Client: The target is a CENP-V/GFA domain-containing protein from Chaetothyriales.

Target sequence: MSAESPISPTGSKPKSQVYEGGCHCGAVKYTVKISPPIEEGPVTSCNCSICHINGYLMVYPLDSNITWQSGFDGMTKYSFGQKRVMHSFCPKCGTAIGCKSGDPNFFADNRAINVRTLQGVDLDKLKLRKVNGRAS

Starting nanobody, numbered sequentially: QVQLQESGGGLVQAGGSLRLSCAASAALDEFNIMGWYRQAPGKERAAAAAALFDGRTTAADSVKGRFTISRDNAKNTVYLQMNSLKPEDTAVYYCAAVIHFARGHIYWGQGTQVTVSS

The two are predicted to dock like this:
Amino acid sequence: MSAESPISPTGSKPKSQVYEGGCHCGAVKYTVKISPPIEEGPVTSCNCSICHINGYLMVYPLDSNITWQSGFDGMTKYSFGQKRVMHSFCPKCGTAIGCKSGDPNFFADNRAINVRTLQGVDLDKLKLRKVNGRAS
Amino acid sequence: QVQLQESGGGLVQAGGSLRLSCAASAALDEFNIMGWYRQAPGKERAAAAAALFDGRTTAADSVKGRFTISRDNAKNTVYLQMNSLKPEDTAVYYCAAVIHFARGHIYWGQGTQVTVSS
């Protein structure tokens, strides 16, 4: 399903900010344009096992707003359950980068990015949106 | 357990409108994604329109500009406004909810039939 047009949560055209990100060892590097800036919008914190174990704090940019500078093709992949979503890790240091739908009918134009992999983000100032994935 | 109950389906003439409702057993802000899928006779279930928790929406090319998703948080209800209906919109429409994207699990309603006569 193609995205029709991204619209801000507030119905206005919010500011955007470009962030640099990557794994600890440097083998995976990317930039991503996020709107609104991460510190101004909600960041999802889910308590389900995959999010807890991987340490995910997530935002959901369009995949087209991500530029992979190195390491994209070599990332280790993992899926489970219905195998709709593929999780990606640096193959060298194991950093959990995020996940992407492989189902064309399930938000295939977006990629979930682990905010912990971004530079310059103060995690203590994030506006967390807590989600109870374990209860499901 | 998440339970979803659709209503508002029926028979309508081409060019007409229908509004589908989906009542959720939980507050809508507990879901990353809510949306509507449809399954036409002889076809696979496919996404029609969906919304992320942050207000971003997406729609299939075939319904773009005609279908609008909205919500009423007080009633835990999501709506699909379907305008300018065409015979090819005939399908069973399913409400869908996703607690979190990373798990990839979709909760489904029972479905409601929409039939568009020419």

Consultant: All structures and binding effects here are predictions from modelled interfaces, not measurements.

Client: Should the first step, T57M in the nanobody's CDR2, be considered a downgrade?

Consultant: No, it is predicted to be essentially a lateral move. Thr57 only grazes the target's Glu4, and methionine finds no steady partner, so its extra length seems to go unused. The starting design remains the baseline.

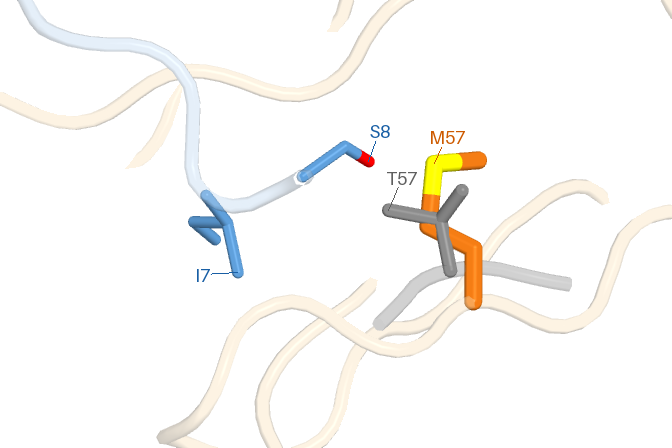
T57M near target Ile7 and Ser8, with the old side chain gray, the new one orange and target residues blue. These views use one predicted model apiece and draw its polar contacts as dashes; the description keeps to bonds found in a majority of the models.

Client: After I33M in CDR1, how well does the nanobody bind?

Consultant: Probably about as well as before, by prediction. Ile33 rests against the target's Phe106 and Phe107, while methionine keeps only Phe107. Binder Phe101 picks up target Val85 and Phe107, which may compensate. The baseline stays.

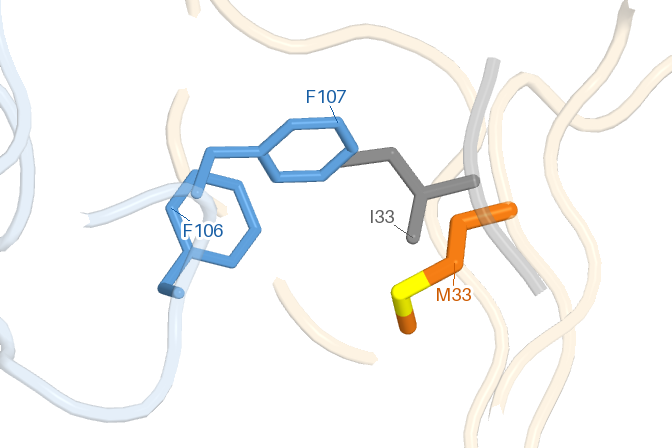
I33M beside target Phe106 and Phe107.

Client: What's the binding outcome of F31W with N32L, both in CDR1?

Consultant: A predicted reduction, so neither is kept. Phe31's backbone hydrogen-bonds to target Arg129, whereas Trp31 hardly reaches it. Leu32 trades asparagine's hydrogen bond to target Tyr60 for nonpolar contact. The loop's polar attachments seem disturbed, but this step cannot separate the swaps.

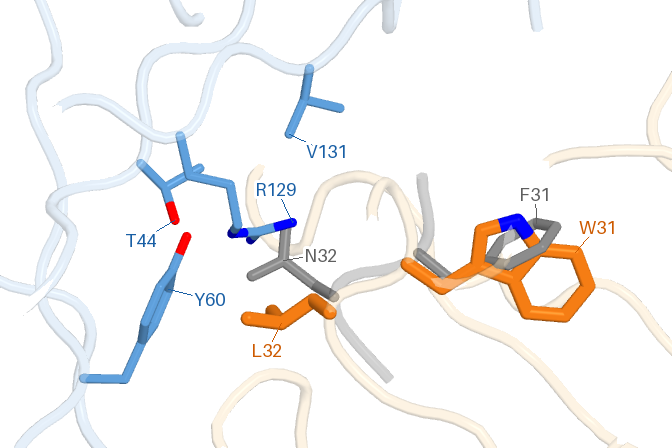
F31W and N32L with target Thr44, Tyr60, Arg129 and Val131.

Client: Is I33L with G104L, in CDR3, a downgrade?

Consultant: No, a predicted upgrade, and the pair becomes the baseline. Gly104 offers only a backbone hydrogen bond to target Arg84, while leucine lies against Arg84, Val85 and Phe106. Leu33 keeps target Phe106 but lets go of Phe107, and the binder's framework Tyr37 also meets Phe106. Covering that hydrophobic patch plausibly helps, though the credit belongs to the pair.

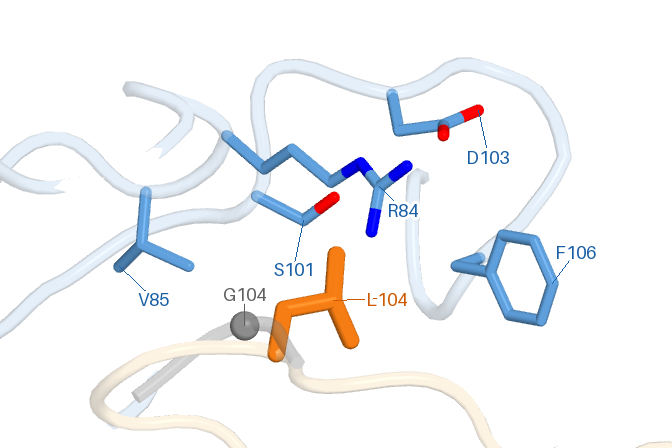
G104L among target Arg84, Val85, Ser101, Asp103 and Phe106.

Client: How well does it bind after R56Q and T57M in CDR2?

Consultant: Probably better than before, the prediction says, so both join the baseline. Gln56 keeps arginine's hydrogen bond to the backbone of target Tyr60 and adds one to Asn110, a good use of a neutral amide. Position 57 goes from no steady contact to lying along target Ile7, Ser8 and Pro9. Since T57M alone changed little earlier, the gain may come from glutamine or depend on the combination.

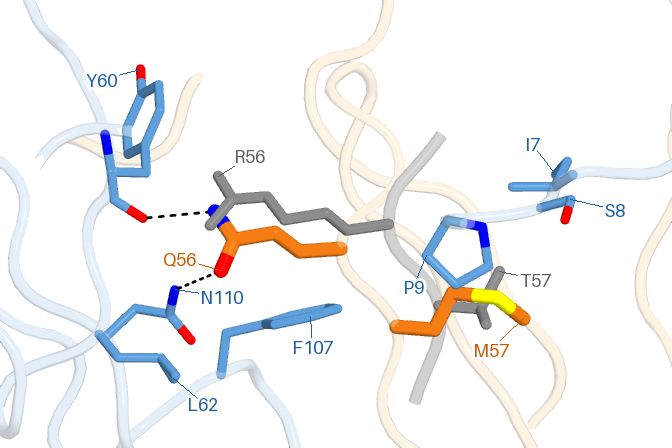
R56Q and T57M with target Ile7, Ser8, Pro9, Tyr60 and Asn110.

Client: What comes of N32L together with A102I in CDR3?

Consultant: Weaker predicted binding, and the baseline stands. Leu32 gives up hydrogen bonds to target Tyr60 and Arg129 for contact with Tyr60 and Phe107. Ile102 reaches target Ile50, Cys51, Tyr56, His87 and Cys99, but loses alanine's backbone hydrogen bond to His87. The added nonpolar contact apparently fails to repay the losses.

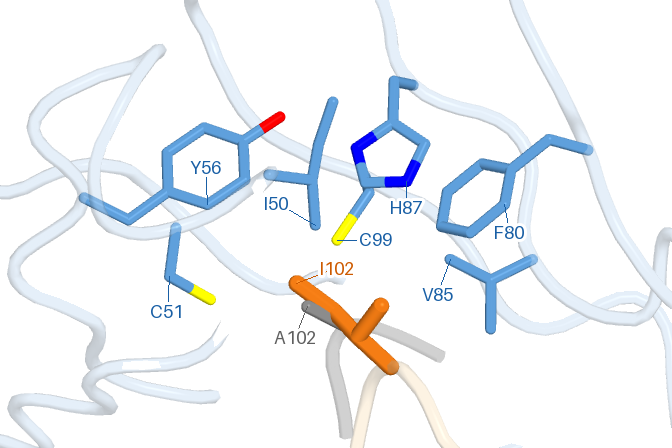
A102I among target Ile50, Cys51, Tyr56, His87 and Cys99.

Client: Should F31Y with A50Q, in CDR2, count as a downgrade?

Consultant: Yes, a predicted downgrade, so both are dropped. Tyr31 preserves the backbone hydrogen bond to target Arg129. Ala50 sits against target Phe107, while glutamine instead bonds to the backbone of Asn105. Losing that snug nonpolar fit may be the cost, though the swap is not isolated.

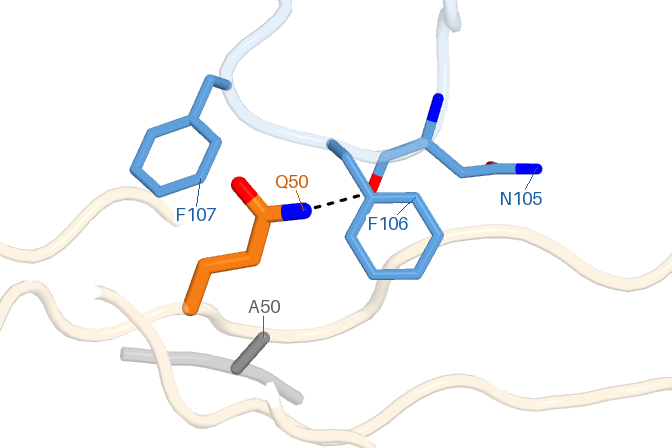
A50Q near target Asn105, Phe106 and Phe107.

Client: And how well does it bind after A50S and A51G?

Consultant: Probably far less well than the baseline, going by the prediction. Ser50 loses alanine's contact with target Phe107, and Gly51 only brushes target Ile7, which Ala51 rested against. Binder Tyr37 also shifts from target Asn105 to Phe107. A polar hydroxyl and a flexible glycine may be poor substitutes for these small nonpolar supports. Both alanines stay.

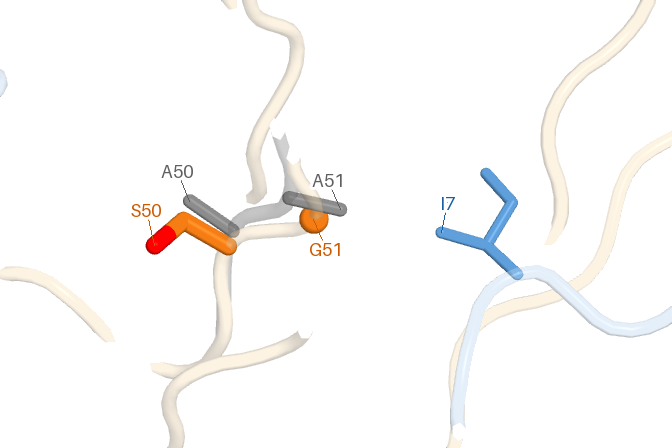
A50S and A51G with target Ile7, the old binder laid onto the new pose.

Client: What's the outcome of A102I by itself?

Consultant: A large predicted reduction, so it is discarded. Isoleucine touches target Ile50, Cys51, Tyr56, Phe80 and His87, yet the backbone hydrogen bond to His87 disappears again. I infer that the branched side chain keeps the loop from seating as it does with alanine.

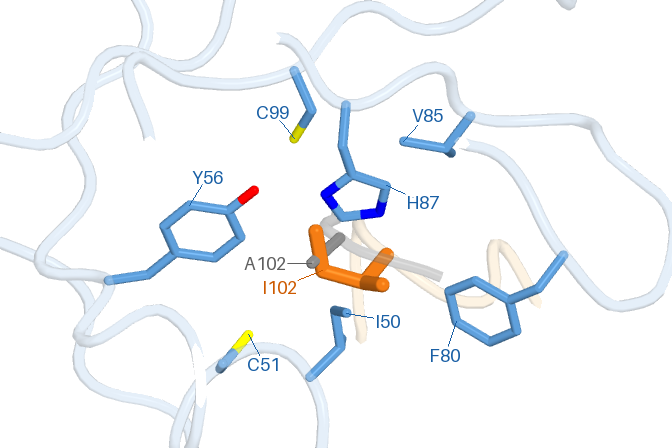
A102I alone, among target Ile50, Cys51, Tyr56, Phe80 and His87.

Client: Is N32L by itself a downgrade?

Consultant: No, essentially a lateral move in the predictions, and Asn32 stays. Its hydrogen bonds to target Tyr60 and Arg129 give way to leucine's contacts with those residues and Phe107, apparently an even trade. That points to F31W and A102I as the likelier liabilities in the earlier pairs.

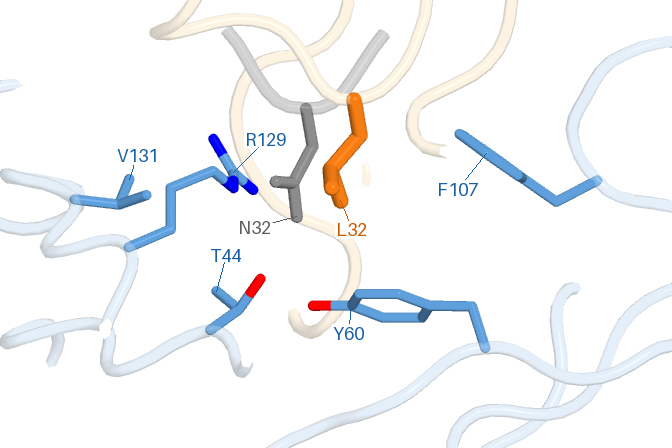
N32L near target Tyr60, Phe107 and Arg129.

Client: After H100D in CDR3, how well does it bind?

Consultant: Probably better, according to the model, and Asp100 enters the baseline. Histidine and aspartate both sit against target Cys46, Cys48 and Gly133. The side chain becomes smaller and negatively charged, but the unchanged contacts don't explain the gain.

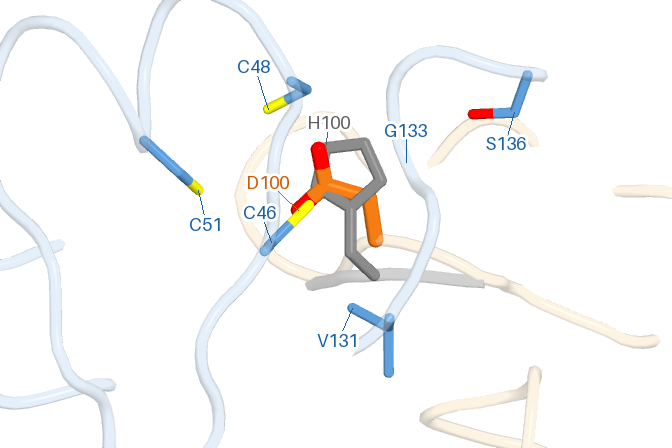
H100D beside target Cys46, Cys48 and Gly133.

Client: What results from A50I with L52M in CDR2?

Consultant: A large drop in predicted binding, so neither is carried forward. Met52 meets target Phe107 as leucine does, but Ile50 loses alanine's contact with it. The binder's Tyr37 and Ala47 lose interactions with target Asn105, and Gln56 loses its bond to the target's Tyr60 backbone. Extra bulk may be prying these surfaces apart.

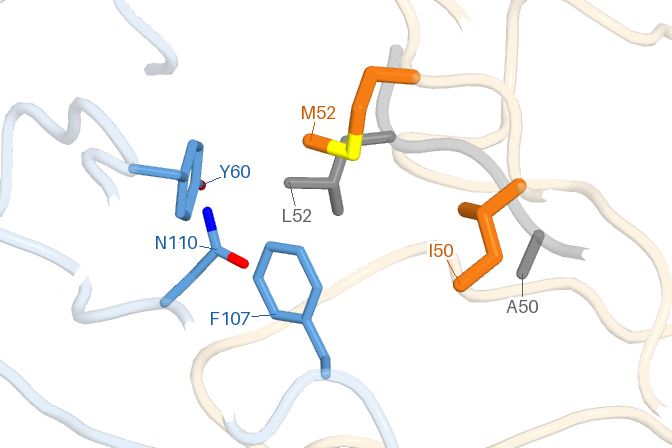
A50I and L52M with target Tyr60, Phe107 and Asn110.

Client: Would D54L in CDR2, with A102Y, be a downgrade?

Consultant: Yes, a large one by prediction, leaving the baseline unchanged. Asp54 only skims target Tyr60, while Leu54 leans on Arg129. Tyr102 reaches target Cys48, Ile50 and Phe80 but forfeits alanine's Tyr56 contact and backbone bond to His87. The pose shifts, and the salt bridge from binder Arg19 to target Glu4 breaks. This fits limited room at 102, though Leu54 may contribute.

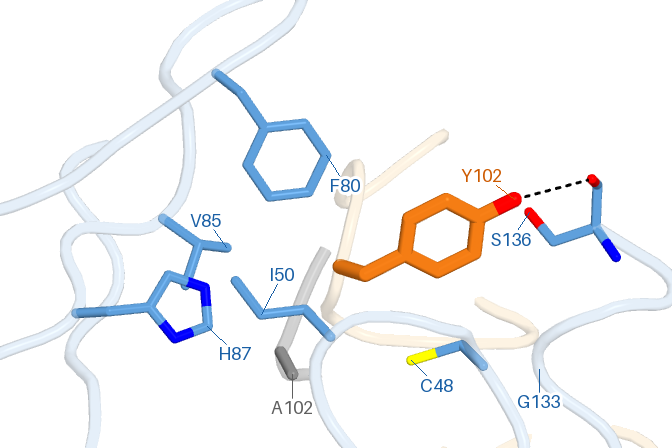
A102Y among target Cys48, Ile50, Phe80 and His87.

Client: How does it bind after D29Y in CDR1 and L104E?

Consultant: Probably much less well, the model suggests, and both are rejected. Tyr29 loses aspartate's backbone hydrogen bond to target Arg129 and finds no steady replacement. Glu104 still touches target Val85 and Phe106, gaining a salt bridge to Arg84 and a hydrogen bond to Ser101. However, it puts negative charge near target Asp103, and the pose moves. Repulsion there or a loosened CDR1 could outweigh the new bonds.

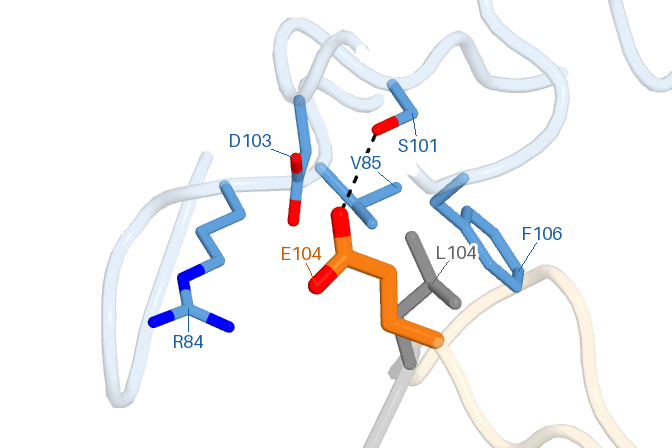
L104E among target Arg84, Val85, Ser101, Asp103 and Phe106.

Client: What's the binding outcome of reverting with M57T and L104G?

Consultant: A large predicted reduction, so methionine and leucine stay. Thr57 only grazes target Ile7, where methionine rested. Gly104 keeps the backbone bond to target Arg84 but gives up leucine's side-chain contacts with Arg84, Val85, Ser101 and Phe106. Binder Tyr37 and Trp108 lose Phe106 too. Together, the reverted positions appear to supply valuable hydrophobic coverage.

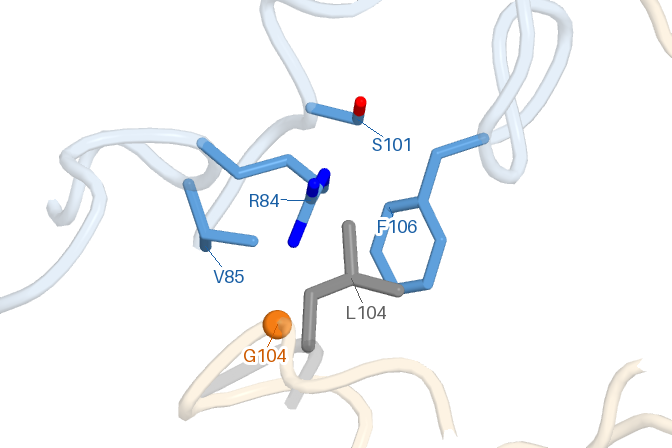
L104G with target Arg84, Val85, Ser101 and Phe106.

Client: Should A50W be considered a downgrade?

Consultant: Yes, a large predicted downgrade, and Ala50 stays. Tryptophan touches target Phe107 just as alanine does, but binder Tyr37 and Ala47 again lose interactions with target Asn105, and Gln56 loses its bond to target Asn110. The large ring seems to displace its neighbors' contacts.

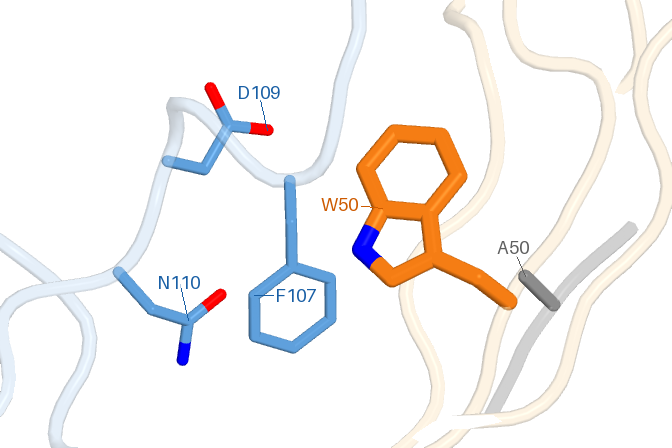
A50W near target Phe107, Asp109 and Asn110.

Client: Which design is best overall?

Consultant: The one carrying I33L, R56Q, T57M, H100D and G104L. It is predicted to bind far better than the start, with a confidently modelled interface.

Final sequence: QVQLQESGGGLVQAGGSLRLSCAASAALDEFNLMGWYRQAPGKERAAAAAALFDGQMTAADSVKGRFTISRDNAKNTVYLQMNSLKPEDTAVYYCAAVIDFARLHIYWGQGTQVTVSS

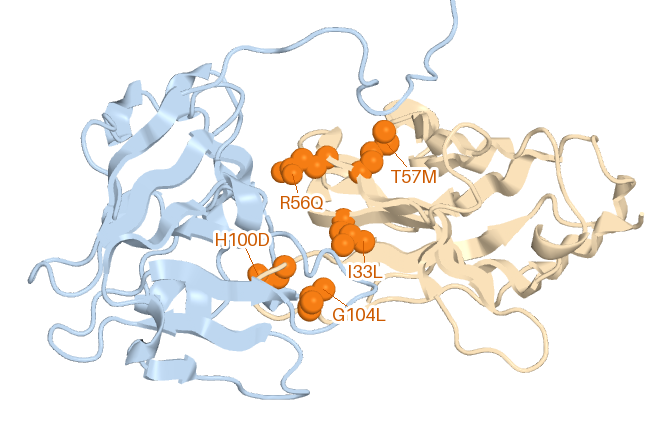
The final complex, with the target pale blue, the binder pale orange and side chains differing from the start as orange spheres.

Client: So what does this target want from a binder?

Consultant: The predictions favor nonpolar coverage of its Phe106 and Phe107, supplied by binder Leu33, Tyr37, Ala50, Leu52 and Leu104. Binder Phe53 and Phe101 lie against target Tyr60, while Ala51 and Met57 meet target Ile7. Those two phenylalanines are never varied, so their importance is inferred from contacts.

On the polar side, the favored design has Gln56 bonding to the target's Tyr60 backbone and Asn110, the CDR1 backbone holding target Arg129, and the framework engaging target Asn105 and Glu4. Aspartate is preferred over histidine at binder position 100, while position 32 accepts asparagine or leucine.

The predictions also favor alanine at binder positions 50 and 102. Every variant changing either fares worse, most clearly Trp50 and Ile102, each tested alone. Glycine or glutamate at 104 looks unpromising too, though that evidence comes from paired swaps. Above all, avoid bulk that adds contacts at the expense of the backbone hydrogen bond to target His87 or the framework's hold on target Asn105.